Q: Here is the target, a bacterial cytosine methyltransferase: MRLHNRKSLKQRRKELRNSATPAEAQLWNALKKRQLAGRKFRRQHSIGPYIVDFYCPDERLAIELDGASHDGPLRSEYDAERQAYLEAKDIRVIRFENKQVFEDPDGVLAYIEKQFRE

And here is the starting design, a 78-residue minibinder: MKLKKKIAKEISKLFEKELEKAIKENKGSSSYSLYDDFEKAFKKVQEKIIEKYGDSDELDDLLLDVMGKAWKKYKKRQ

How does it sit?

A: Binder helix 2 lays Y35, F38 and F42 around target P22, with Y35 and F38 also meeting target F102. From helix 3, L64 rests against target A25, W28 and R43, and W71 against target Q26 and F102. Binder aspartates pair with target R17, K32 and R43. Every structure and binding effect here comes from computation, not experiment.

Q: Could you tell me whether Q46R with L64F improves affinity?

A: No, predicted affinity is steady. F64 adds target A20 and E24 to leucine's contacts. R46 keeps a hydrogen bond to target R17's backbone but brings like charges together. These effects might offset each other. Neither substitution is kept.

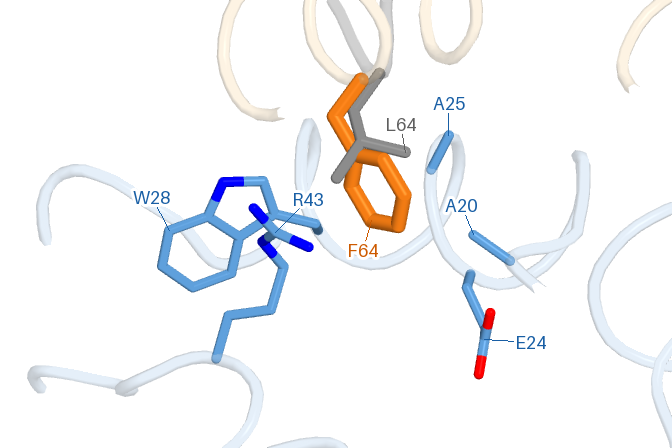
L64F beside target A20, E24, A25, W28 and R43, with the old side chain gray, the new orange and target residues blue. The close-ups each come from a single predicted structure, whose polar contacts are dashed; the text goes by what most predictions agree on, which may be fewer bonds.

Q: Judge the F38H variant: does binding drop?

A: Yes, predicted binding drops. Histidine still touches target P22 and F102, but its polar ring probably suits those nonpolar surfaces less well. Binder Y35 also loses target P22 and A23.

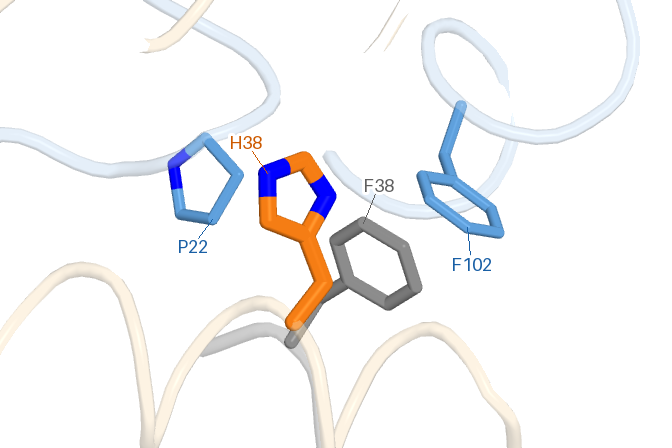
F38H beside target P22 and F102.

Q: How does L64E with K69V alter recognition?

A: Predicted recognition worsens sharply, leaving no reliable placement. Binder K69 only grazes target N29, so the likelier cause is putting a charge where leucine meets target A25 and W28.

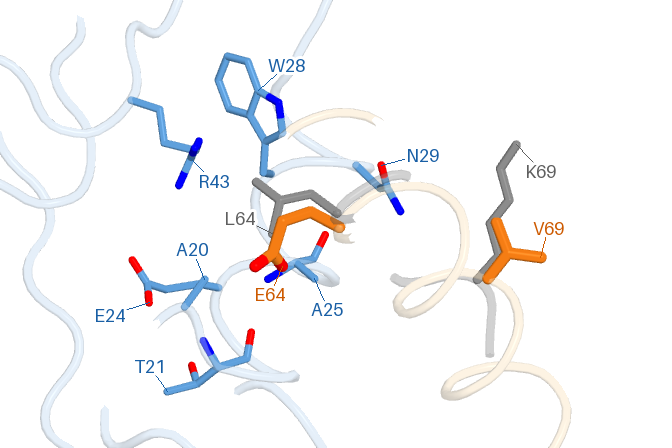
L64E and K69V overlaid on the earlier pose, near target A25, W28, N29 and R43.

Q: Tighter or looser after F42S with L64A?

A: Much looser, as modelled, and the binder shifts. S42 keeps target P22 but loses A20 and T21, while A64 gives up target A25, W28 and R43, touching only N29. Together they probably remove too much nonpolar bulk.

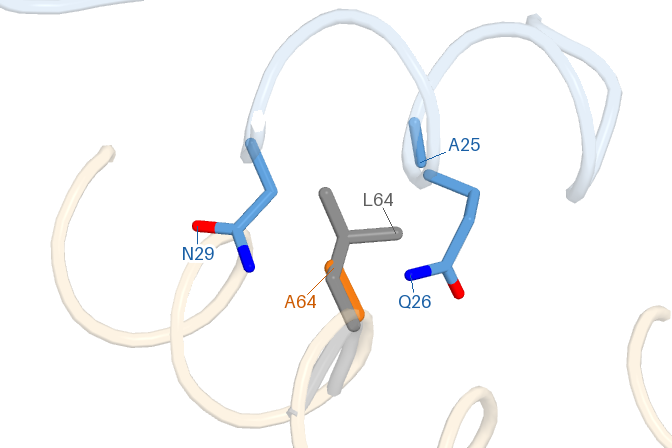
L64A near target A25, Q26 and N29, with the old binder overlaid on the new pose.

Q: I only have budget for variants that improve binding. Does E39Y with L64V qualify?

A: It doesn't; predicted binding goes down. Position 39 still meets target P22, and valine still reaches target A25, W28 and R43. Binder Y35 loses target A23 and N98, but neither substitution is clearly responsible.

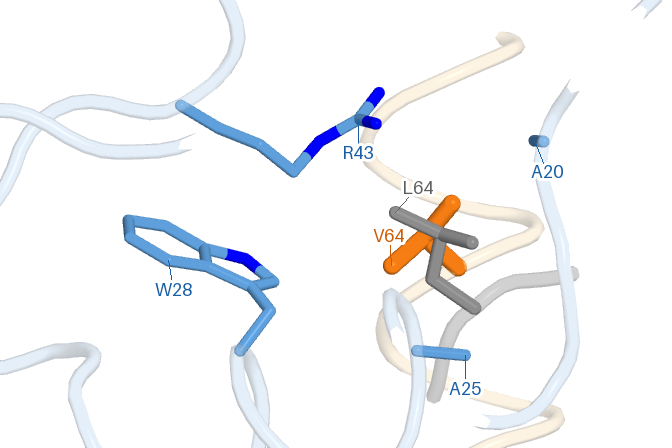
L64V beside target A20, A25, W28 and R43.

Q: Does Q46R alone improve affinity?

A: No, computed affinity is steady. Its hydrogen bond moves from the backbone of target R17 to that of N18, apparently an even trade.

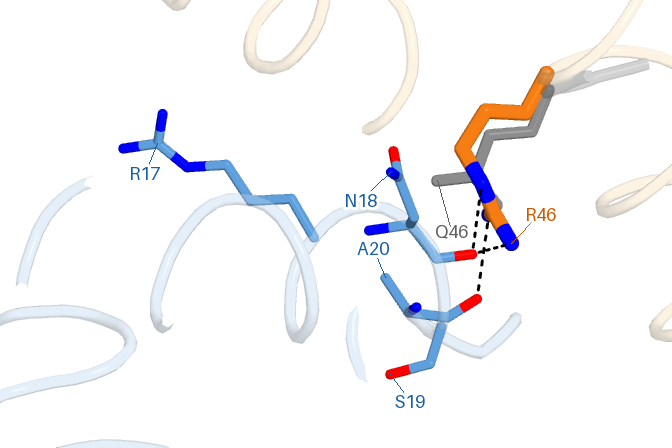
Q46R beside target R17, N18, S19 and A20.

Q: Does binding drop with F38G and G68A?

A: Yes, it is predicted to drop. A68 settles against target A25 and N29, which glycine only brushes, but G38 loses target F102 and scarcely reaches P22. Losing the ring probably outweighs the added methyl group.

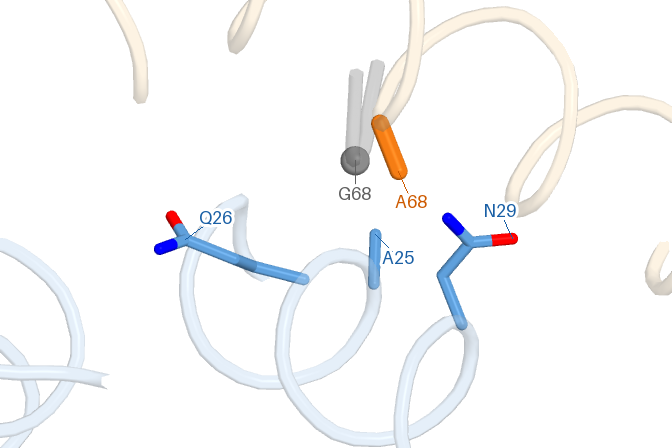
G68A beside target A25, Q26 and N29.

Q: What do Y35E and D65I do to recognition?

A: Predicted recognition becomes far worse, with no dependable bound arrangement. The variant removes a ring spanning target P22, A23, N98, K99 and F102, plus a salt bridge to target K32. Either loss could contribute.

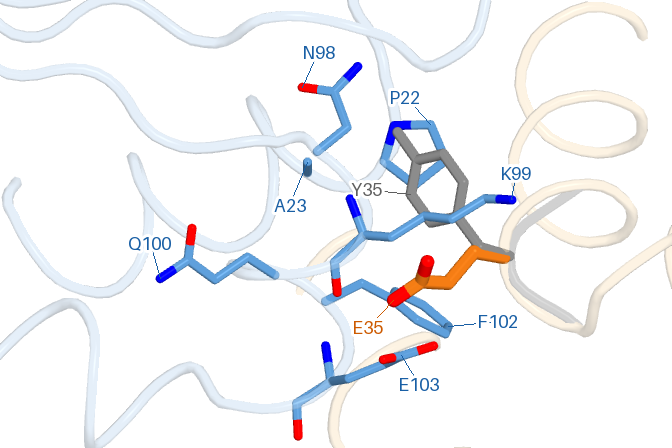
Y35E overlaid on the earlier pose, near target P22, A23, N98, K99 and F102.

Q: Tighter or looser after D57E?

A: Neither, really, in the prediction. The longer acid loses its salt bridge to target R17, suggesting that this pairing contributes little.

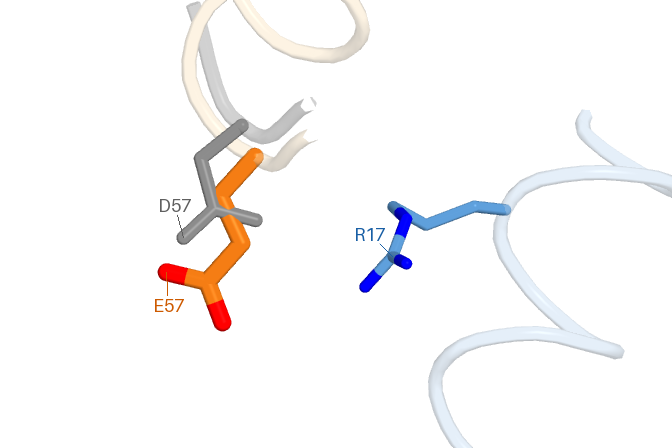
D57E beside target R17.

Q: Does Q46R with D60L earn a place in my budget?

A: It doesn't; expected binding is flat. R46 hydrogen-bonds to the target backbone at N18 and A20 instead of R17. L60 stays against target R17 but loses the salt bridge to R43. Gains and losses may balance.

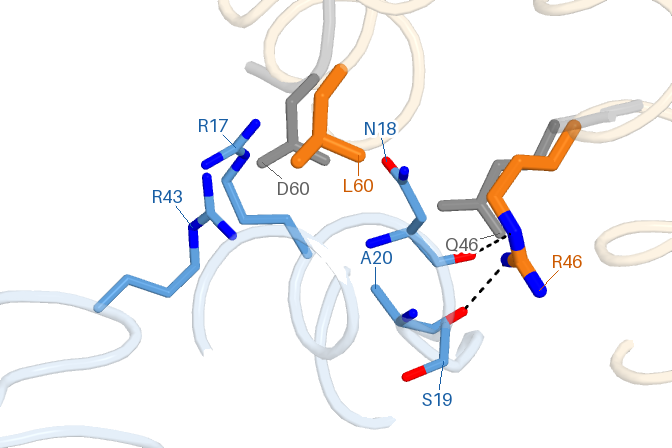
Q46R and D60L beside target R17, N18, S19, A20 and R43.

Q: Would D55E improve affinity?

A: No, modelled affinity is steady. This binder loop residue exchanges its salt bridge with target R17 for contact with K14. The start remains the best design so far.

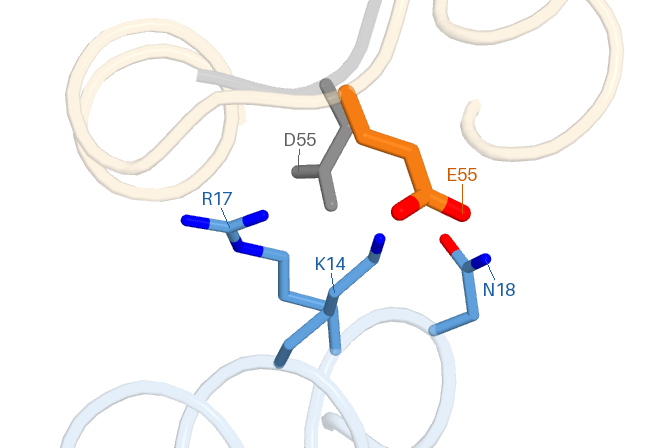
D55E beside target K14, R17 and N18.

Q: Judge L64W with K69S: does binding drop?

A: Yes, predicted binding drops steeply, and no convincing placement emerges. Tryptophan may be too bulky for leucine's place against target A25, W28 and R43, though K69S cannot be excluded.

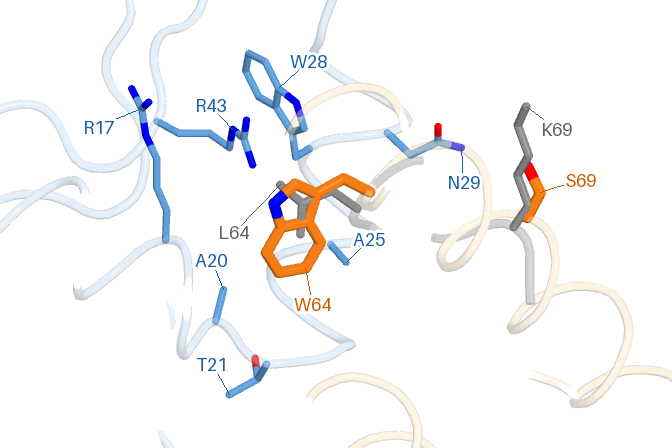
L64W and K69S overlaid on the earlier pose, near target A25, W28, N29 and R43.

Q: How does G68V with W71R alter recognition?

A: Predicted recognition improves. Valine rests against target A25 and N29, where glycine hardly reaches. R71 retains target Q26 and F102, adds P105 and hydrogen-bonds to F102's backbone. Either substitution could help, although binder D65 loses its bonds to target N29 and K32. Both carry forward into the best design so far.

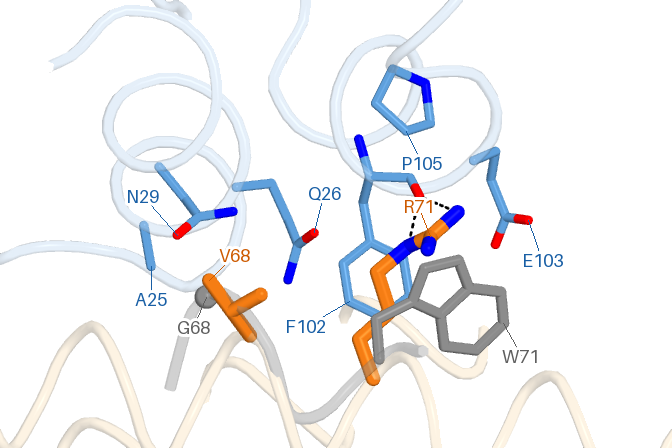
G68V and W71R beside target A25, Q26, N29, F102 and P105.

Q: From there, tighter or looser after D60F?

A: Looser, by prediction. The ring touches target R17 and A20 but forfeits the salt bridge to R43. The D60L variant tolerates that loss, so the ring's bulk or the different accompanying substitutions may matter.

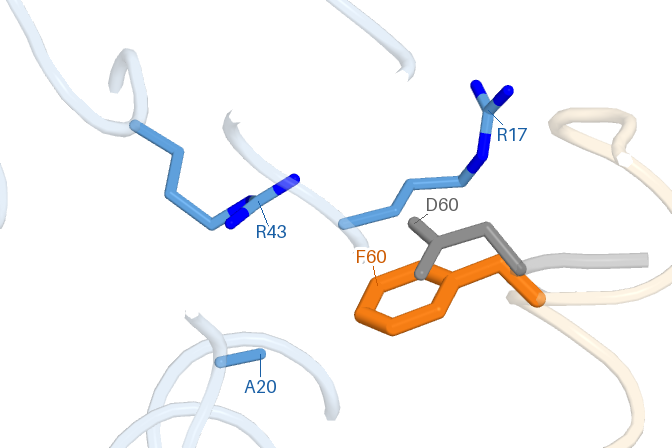
D60F beside target R17, A20 and R43.

Q: Does E39T with V68F qualify for my budget?

A: It doesn't; computed binding falls sharply, with no trustworthy docking. Phenylalanine may overfill valine's space against target A25 and N29, though changing binder E39, which touches target P22, could also hurt.

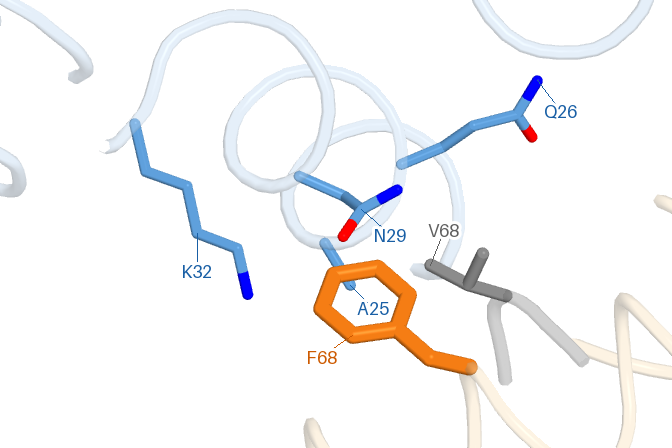
V68F beside target A25, Q26, N29 and K32.

Q: Does L64F alone improve the affinity of the best design so far?

A: Yes, predicted affinity improves greatly, and the substitution is kept. Leucine here meets only target A25 and R43; phenylalanine adds A20 and W28, plausibly filling the site better. Paired with Q46R in the starting design it brings no gain, so its benefit seems to depend on the surrounding residues.

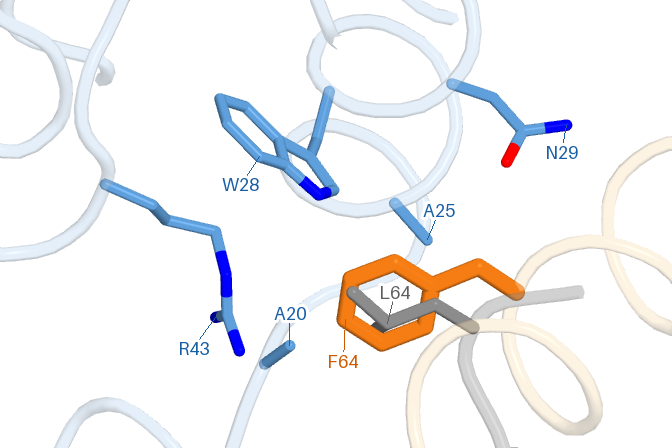
L64F beside target A20, A25, W28, N29 and R43.

Q: Does binding drop with D65E?

A: No, predicted binding holds steady. Aspartate only skims target N29, whereas glutamate forms a salt bridge with target K32. Competition from water may limit its worth. D65 stays.

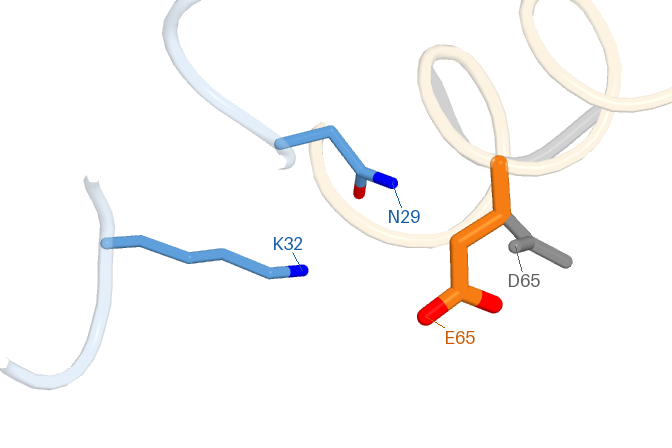
D65E beside target N29 and K32.

Q: How does E20K affect recognition?

A: Modelled recognition is unchanged, probably because this position on binder helix 1 has no lasting target contact with either charge.

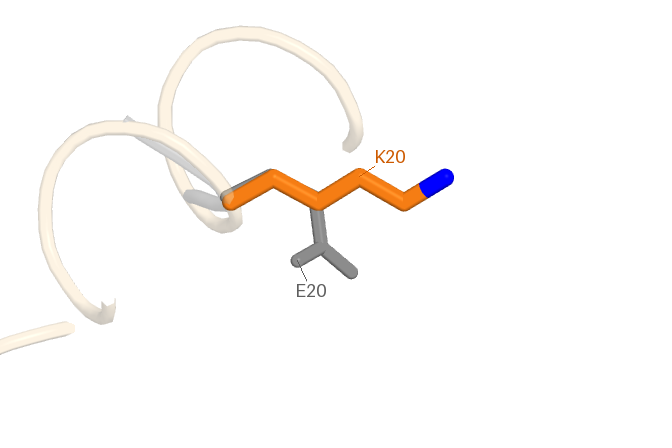
E20K, with no target residue close enough to draw.

Q: Which design is best overall?

A: The one carrying L64F, G68V and W71R, predicted to bind far better than the start: MKLKKKIAKEISKLFEKELEKAIKENKGSSSYSLYDDFEKAFKKVQEKIIEKYGDSDELDDLLFDVMVKARKKYKKRQ

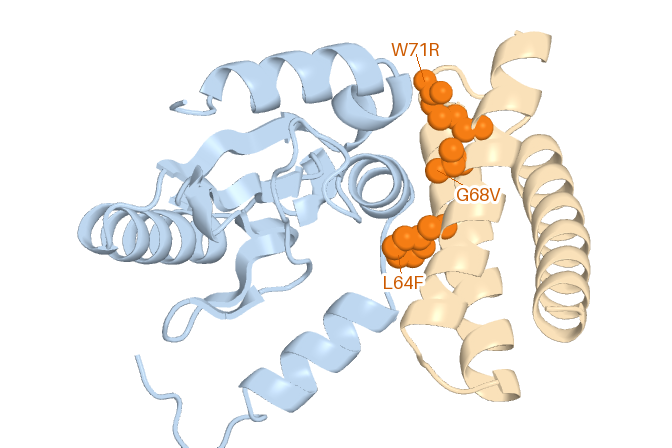
The final complex, with the target pale blue, the binder pale orange and side chains changed from the start as orange spheres.

Q: What does this target want from a binder?

A: The predictions favor aromatic residues at binder positions 35, 38 and 42, covering the target surface around P22 and F102. They favor valine at 68 together with arginine at 71, reaching target N29 and the F102 backbone respectively, and, in that setting, phenylalanine at 64 against target A20, A25, W28 and R43.

They disfavor histidine at binder position 38 and phenylalanine at 60. Small residues, glutamate or tryptophan at 64, and phenylalanine at 68, also look risky, though that evidence comes from paired substitutions. Individual salt bridges appear to matter less than nonpolar side chains sized to fit.